Q: The target is the transcriptional regulatory protein KdpE: MGDTAAPFALGDLVIDYAQRRVEIADQPVHLTPIEYEMLRVLSLNGGRPLTHEQLLRRVWRVTHSGDPQVVRTHMRRLRRKLGDDADSPRYIFTEPRVGYRMPEAEVVD

The starting minibinder, our first reference, is: PRFDLDFDLSSDDPNFTDEEFSRALAIVLYYRRHGLGSPEAERFIGEVVAVIDADDPSEEADRELSRAMARALRVIKADQEAAAAQ

Computed backbone of the complex, before any changes:
């Protein structure tokens, strides 16, 4: 389902779900499987925050026993690879006491 | 709980795969959360937490985190093996 979605575009970020390719400003970005899945889940739910528990469940396939620091540590790595800055984000926003959110895709060609 | 501690811990500079990195982090943080470590393990777990708390987004911080986790896991593994021998 997500892999058949139209490509996601937001600023310089493009996600081609069909090919599992990510680009920033037309340059490929290498993401690990965990990092790609985090980005995929956030982008497919653009506009809606996801909690640490939701990310643990959806990306790591764990319930009730996962530590939110696992998510935070991997999020830091993902942000770095996207050139994003947690203090002045372009792509991934921290929602205090809730979790993380990506904006909705821009309307592009 | 018994954890899969099948990591290559022979190097002070480990090259964890994605799955190994994620599992290593989960184990170390589980030990921290539940107070399961011996005094020696707690020291190294504390080093892992300190690296995380520094909130440094650099690749060097990721490598430092991996090194700290490897040190903690060596002690955790030894502790788990000692307990199993009882």
């Amino acid at each position: 389902m997500g892999d058949t979605a139209a490509p996601f575009a937001l600023g310089d970020l493009v996600i081609d779900y069909a090919q599992r390719r990510v680009e920033i400003a037309d340059q490929p970005v290498h993401l690990t499987p965990i990092e790609y899945e985090m980005l995929r889940v956030l982008s497919l739910n653009g506009g809606r925050p996801l909690t640490h528990e939701q990310l643990l469940r959806r990306v790591w396939r764990v319930t009730h026993s996962g530590d939110p620091q696992v998510v935070r540590t991997h999020m830091r790595r993902l942000r770095r690879k996207l050139g994003d800055d947690a203090d002045s984000p372009r792509y991934i926003f921290t929602e205090p006491r809730v979790g993380y959110r990506m904006p909705e895709a821009e309307v592009v060609d | 709980p018994r954890f899969d501690l099948d990591f290559d811990l022979s190097s002070d500079d480990p090259n964890f795969t994605d799955e190994e990195f994620s599992r290593a982090l989960a184990i170390v943080l589980y030990y921290r959360r539940h107070g399961l470590g011996s005094p020696e393990a707690e020291r190294f777990i504390g080093e892992v937490v300190a690296v995380i708390d520094a909130d440094d987004p650099s690749e060097e911080a990721d490598r430092e985190l991996s090194r700290a986790m490897a040190r903690a896991l060596r002690v955790i593994k030894a502790d788990q093996e000692a307990a199993a021998a009882q």

A: Every structure and binding outcome here is a computed prediction, not an assay measurement.

Q: The first variant combines Asp18Ser, Asp53Glu and Leu65Ile. Binder Asp18 rests against target Thr32, while Asp53 and Leu65 graze target Gln69 and Thr73, respectively. How do you rate it?

A: Harmful, by prediction. The variant cannot be placed reliably on the target. Asp18 has the firmest contact to lose, but the substitutions cannot be judged separately.

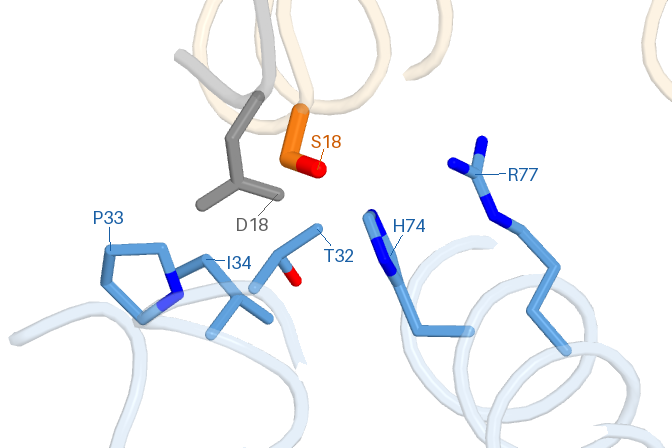
Asp18Ser is overlaid on the reference pose near target Thr32 and Arg77, with the old side chain gray, the new one orange and target residues blue. Only one of the repeated predictions is pictured each time, with dashes for its possible hydrogen bonds; the discussion ignores those that don't recur across predictions.

Q: The backbone of binder loop residue Ser58 hydrogen-bonds to target Arg80, and Asp62, in helix 3, forms salt bridges with target Arg77 and Arg80. How would you classify Ser58Met with Asp62Lys?

A: Strongly affinity-reducing in the model, with no dependable pose. Lysine brings positive charge to a cluster of arginines, so repulsion probably replaces attraction.

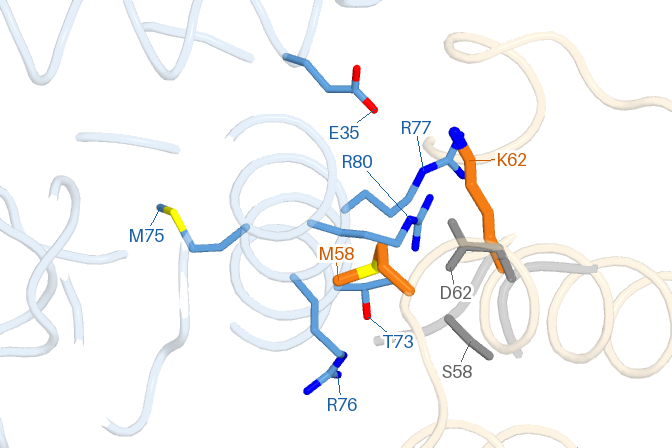
Ser58Met and Asp62Lys are overlaid near target Arg76, Arg77 and Arg80.

Q: In binder helix 1, Asp18 meets target Thr32, and Leu29 lies against target Asp67 and Gln69. Before I order Asp18Pro with Leu29Gln, does it hurt binding?

A: Yes, predicted binding suffers badly, and the placement is uncertain. Proline removes a charge and constrains the backbone, while glutamine makes a hydrophobic contact polar. Either could be responsible.

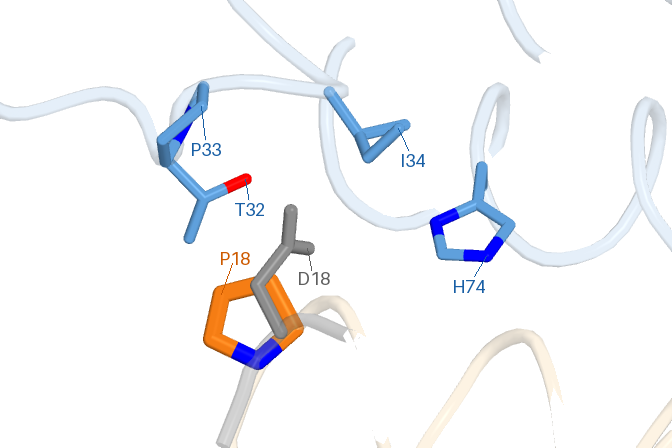
Asp18Pro is overlaid near target Thr32, Pro33 and Ile34.

Q: Binder Phe21, in helix 1, sits against target Thr73 and Arg77, and Leu65 skims Thr73. With Phe21Trp and Leu65Ile, would binding suffer?

A: Yes, it is expected to, and no clear pose emerges. Tryptophan may be too bulky here, although Leu65Ile also appeared in an earlier losing variant.

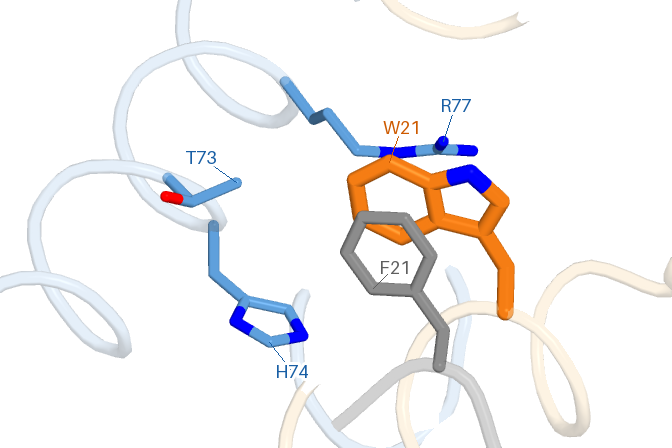
Phe21Trp is shown with target Thr73, His74 and Arg77.

Q: Binder Phe44, in helix 2, has no regular target contact, while the backbone of loop residue Pro57 hydrogen-bonds to target Arg80. How do you rate Phe44Arg with Pro57Ser?

A: Most likely harmful, the model suggests, with no trustworthy pose. Replacing phenylalanine with a charge could disturb the binder's own packing, and serine could loosen the loop.

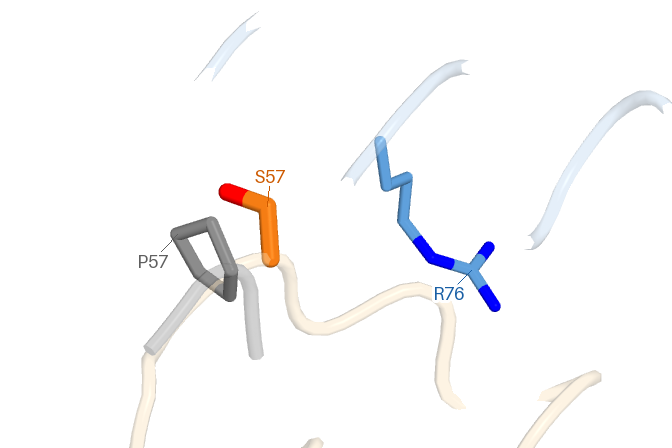
Pro57Ser is shown with target Arg76.

Q: Binder Leu29 contacts target Asp67 and Gln69, and loop residue Asp55 forms a salt bridge with target Arg76. How would you classify Leu29Gln with Asp55Asn?

A: Affinity-reducing, by prediction, and the binding position is unresolved. Asparagine lacks the charge for that bridge. Both variants carrying Gln29 also lose, hinting that this position prefers a hydrophobic side chain.

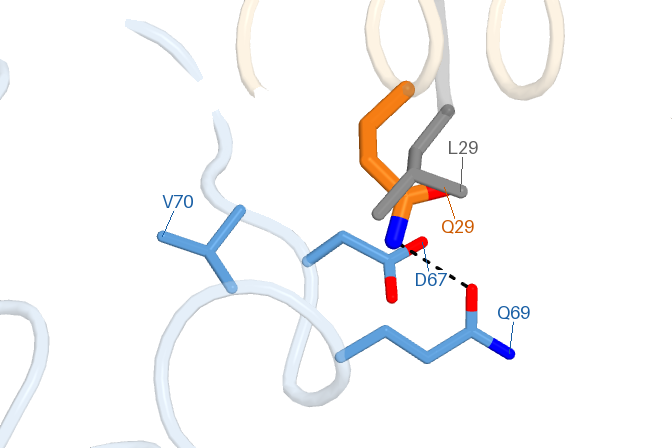
Leu29Gln is shown with target Asp67, Gln69 and Val70.

Q: Binder Ala26, in helix 1, brushes target Val70, and Pro57 has its backbone bond to target Arg80. Before I order Ala26His with Pro57Ser, does it hurt?

A: No, it is predicted to be essentially neutral, so the reference stands. His26 only grazes target Trp60, and Ser57 lightly touches target Arg76 and Arg80. Serine seems tolerable here, which shifts suspicion for the earlier loss toward Phe44Arg.

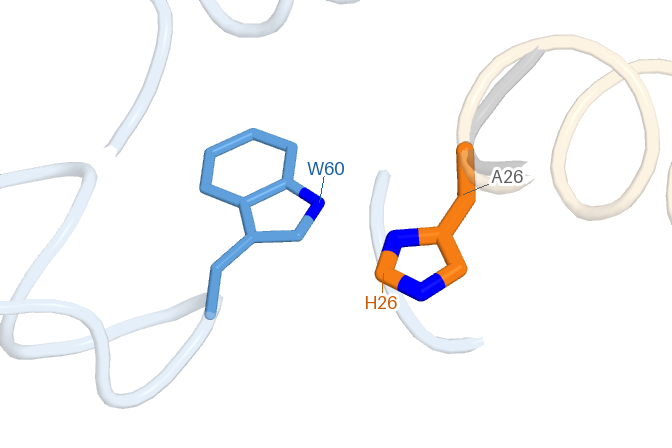
Ala26His is shown with target Trp60, the old binder laid onto the new pose.

Q: In binder helix 1, Ser22 hydrogen-bonds to target Trp60 and His74, and Leu29 leans on target Asp67 and Gln69. With Ser22Glu and Leu29Met, would binding suffer?

A: No, predicted binding improves, and this becomes the reference. Glu22 hydrogen-bonds to target Thr32 and lies along Thr32, Ile34 and His74, despite the like charge of target Glu35 nearby. Met29 contacts target Asp67 and Val70. Binder Arg32 gains a salt bridge to Asp67, and target Arg76 trades binder Asp55 for Asp62. The longer side chains plausibly fit this surface better, though neither can be credited alone.

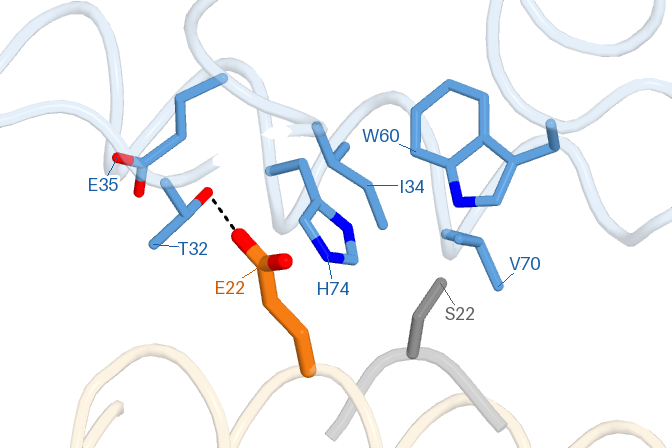
Ser22Glu is shown with target Thr32, Ile34, Glu35 and His74.

Q: Binder Glu19 hydrogen-bonds to target His30 and touches target Thr32, Ala26 now has no steady contact, and Arg32 pairs with target Asp67. How do you rate Glu19Tyr, Ala26Phe and Arg32Lys together?

A: Likely beneficial, by prediction, and all three enter the reference. Lys32 keeps the salt bridge, while neither aromatic residue holds a lasting target contact. Binder Met29 picks up target Gln69, and binder Arg33 meets target Gly66. These small changes do not clearly explain the gain.

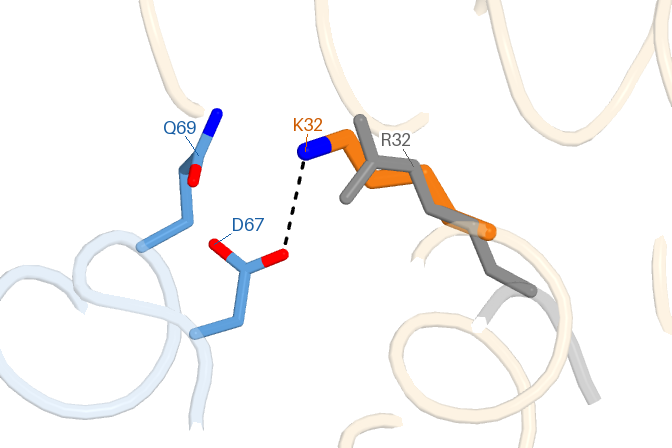
Arg32Lys is shown with target Asp67 and Gln69.

Q: Binder Phe21 lies against target Thr73 and Arg77, and Asp62 bridges to Arg77 and Arg80. How would you classify Phe21Leu with Asp62Tyr?

A: Sharply affinity-reducing in the model, with no credible pose. Leucine gives up the flat ring and tyrosine the negative charge, so both probably weaken the hold on target Arg77.

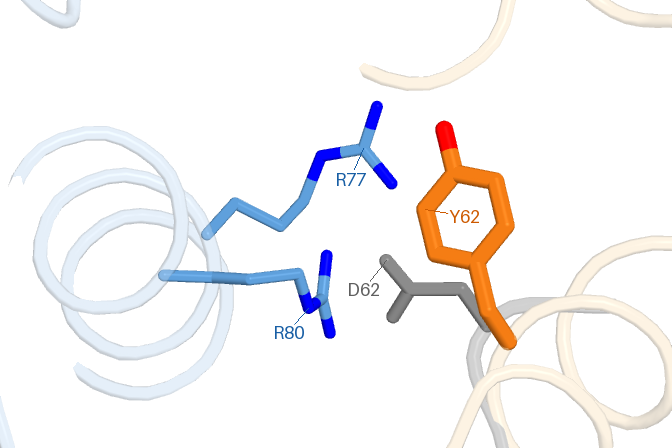
Asp62Tyr is overlaid near target Arg77 and Arg80.

Q: Binder Glu22 engages target Thr32, Ile34 and His74, Met29 covers target Asp67, Gln69 and Val70, and Pro57 bonds to target Arg80. Before I order Glu22Ser, Met29Leu and Pro57Ser, do they hurt?

A: Yes, predicted binding suffers. Ser22 returns to target Trp60 and His74, Leu29 misses Val70, and Ser57 keeps the backbone bond. Binder Asp18 gains hydrogen bonds to target Thr32 and Ile34 but loses its bridge to target Lys81, and binder Lys32 loses target Asp67. Since Ser57 seemed tolerable before, the two reversions are the likelier cause.

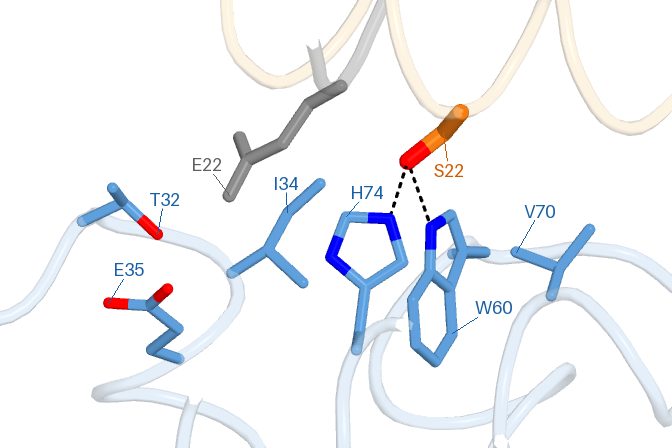
Glu22Ser is shown with target Thr32, Ile34, Trp60 and His74.

Q: Binder Asp18 touches target Thr32 and now bridges to target Arg77 and Lys81. Binder Arg33 hydrogen-bonds to the target's loop backbone at Ser65 and Gly66. With Asp18Thr and Arg33Thr, would binding suffer?

A: Yes, severely by prediction, and the pose is unreliable. Threonine has neither aspartate's charge nor arginine's reach, so helix 1 may lose anchors at both ends.

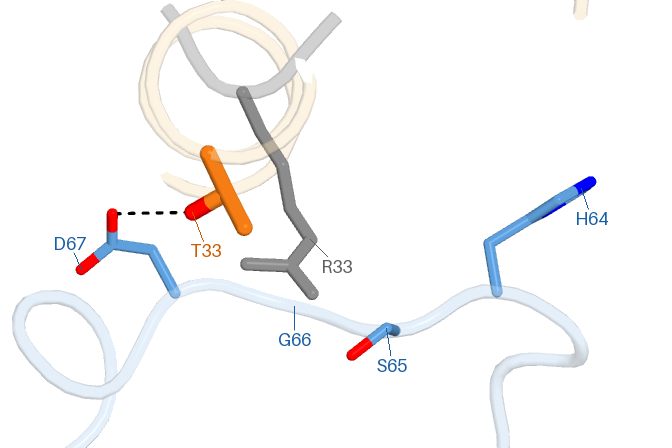
Arg33Thr is shown with target His64, Ser65, Gly66 and Asp67.

Q: Binder Val49, in helix 2, only skims target Gln69, and binder Lys77, in helix 3, has no consistent contact. How do you rate Val49Ser with Lys77Ala?

A: Beneficial, the model suggests, and both join the reference. Ser49 hydrogen-bonds to Gln69 through its backbone and side chain. Binder Lys32 also bonds to Gln69, while Met29 lets go of it. Polar partners probably suit this glutamine's amide, though Ala77, still without a steady contact, could help indirectly.

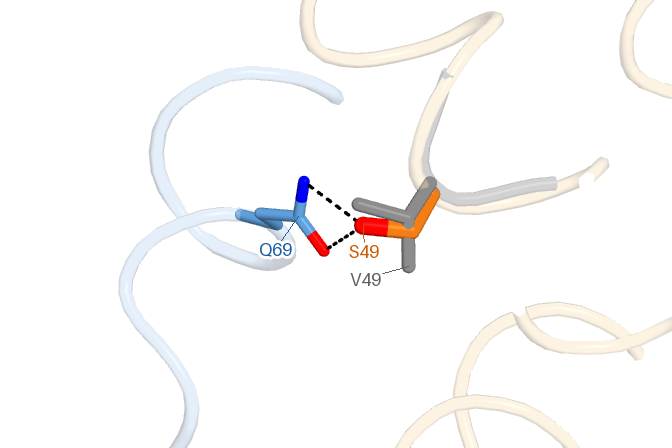
Val49Ser is shown with target Gln69.

Q: Binder Glu22 holds target Thr32, Ile34 and His74, and Asp62 pairs with target Arg77 and Arg80. How would you classify Glu22Ser with Asp62Glu?

A: Heavily affinity-reducing, by prediction, and the binder shifts. Ser22 bonds to target Trp60, and Glu62 bridges only to Arg77. Binder Asp18 loses target Lys81, and binder Lys32 loses target Asp67 and Gln69. Length may matter as well as charge at 62, although the reversion at 22 clouds that inference.

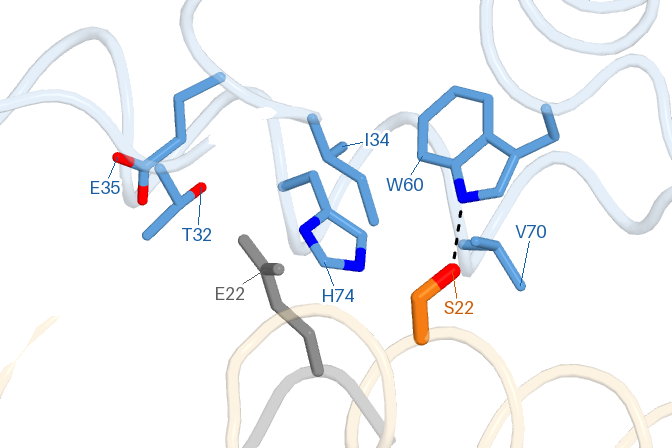
Glu22Ser is shown with target Thr32, Ile34, Trp60 and His74.

Q: Binder Leu25 rests on target Thr73, Arg33 bonds to the backbone of target His64 and Ser65, and Asp62 bridges to target Arg77 and Arg80. Before I order Leu25Lys, Arg33Pro and Asp62Glu, do they hurt?

A: Yes, modelled binding falls steeply, with no settled pose. Lysine puts charge into a packing contact, proline may break helix 1, and Glu62 again accompanies a large loss.

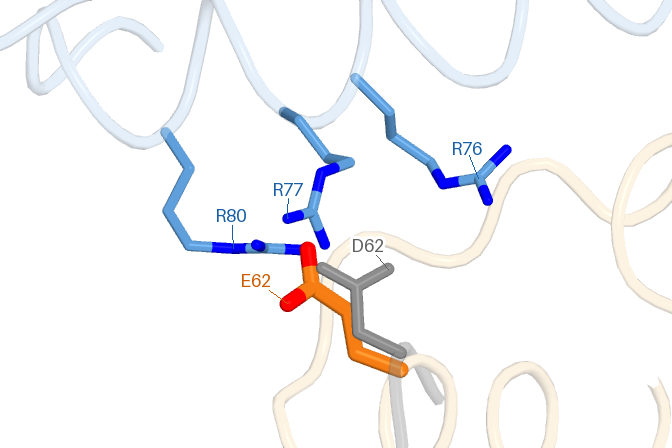
Asp62Glu is overlaid near target Arg76, Arg77 and Arg80.

Q: Binder Lys32 engages target Asp67 and Gln69, Arg33 holds the backbone of target His64 and Ser65, and Leu65 grazes target Thr73. With Lys32His, Arg33Ile and Leu65Asp, would binding suffer?

A: Yes, a large drop is expected. His32 hardly reaches Asp67, and Ile33 lies against target Gly66 without the hydrogen bonds. Binder Asp65 and Asp62 bridge to target Arg76, but Asp55 stops doing so. The new bridges apparently cannot offset the lost loop contacts, and Asp65 might also disturb the binder's fold.

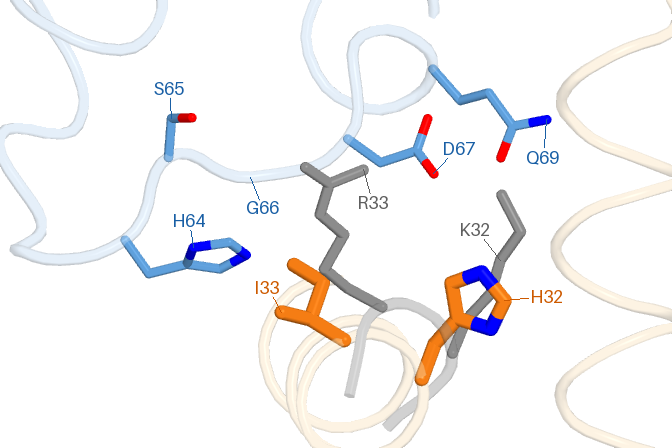
Lys32His and Arg33Ile are shown with target His64, Ser65, Gly66, Asp67 and Gln69.

Q: Binder Glu22 bonds to target Thr32 and touches Ile34 and His74, while Met29 sits on target Val70. How do you rate Glu22Asp with Met29Ile?

A: Very harmful, by prediction. Asp22 keeps Ile34 and His74 but loses Thr32, probably because it is shorter. Ile29 contacts target Asp67 and Val70, and binder Arg33 moves toward target Gly66 and Asp67. Isoleucine's branched shape may share the blame.

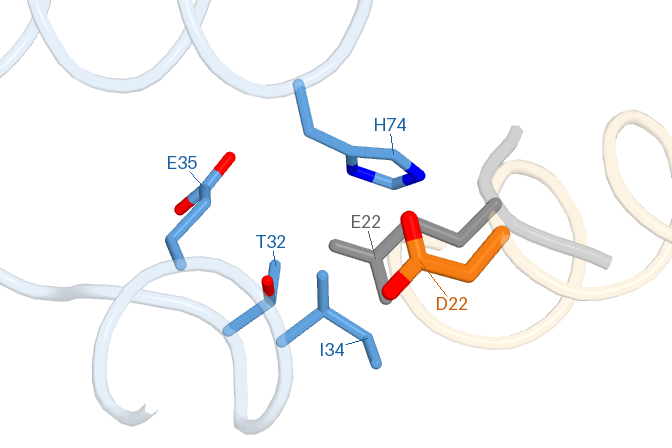
Glu22Asp is shown with target Thr32, Ile34, Glu35 and His74.

Q: Which design comes out best?

A: The reference carrying Glu19Tyr, Ser22Glu, Ala26Phe, Leu29Met, Arg32Lys, Val49Ser and Lys77Ala. Its predicted binding is far better than the start's, and its interface is modelled with confidence.

Its sequence is: PRFDLDFDLSSDDPNFTDYEFERALFIVMYYKRHGLGSPEAERFIGEVSAVIDADDPSEEADRELSRAMARALRVIAADQEAAAAQ

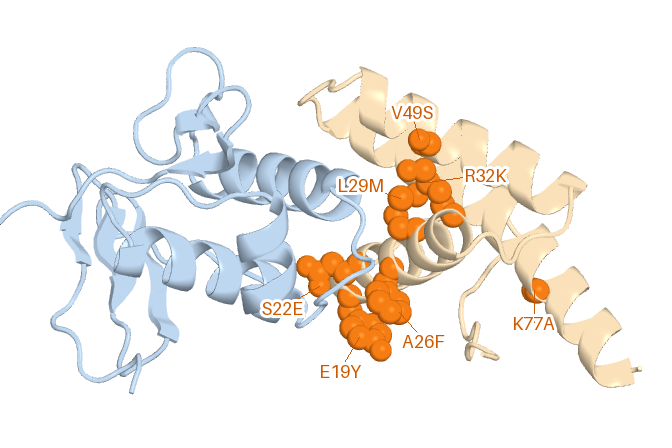
The final complex shows the target in pale blue and the binder in pale orange, with side chains that differ from the start as orange spheres.

Q: What does this target want from a binder?

A: The predictions favor acids facing its basic patch: binder Asp18 for target Arg77 and Lys81, Asp55 for Arg76, and Asp62 for Arg77 and Arg80, with the binder backbone at 57 and 58 also holding Arg80. Along helix 1, they favor Phe21 and Leu25 against target Thr73, a glutamate at 22 that reaches target Thr32, and flexible, hydrophobic Met29 over target Val70.

The target's loop from His64 to Asp67 appears to suit long basic side chains, binder Lys32 and Arg33. Target Gln69 takes hydrogen bonds from binder Lys32, Ser49 and Asp53, and Asp53 also pairs with target Arg72.

The predictions disfavor replacing Asp18 or Asp62, shortening Glu22, Lys32 or Arg33, resizing Phe21, and putting polar residues at 25 or 29. Because every variant combines substitutions, these preferences remain inferences about individual positions.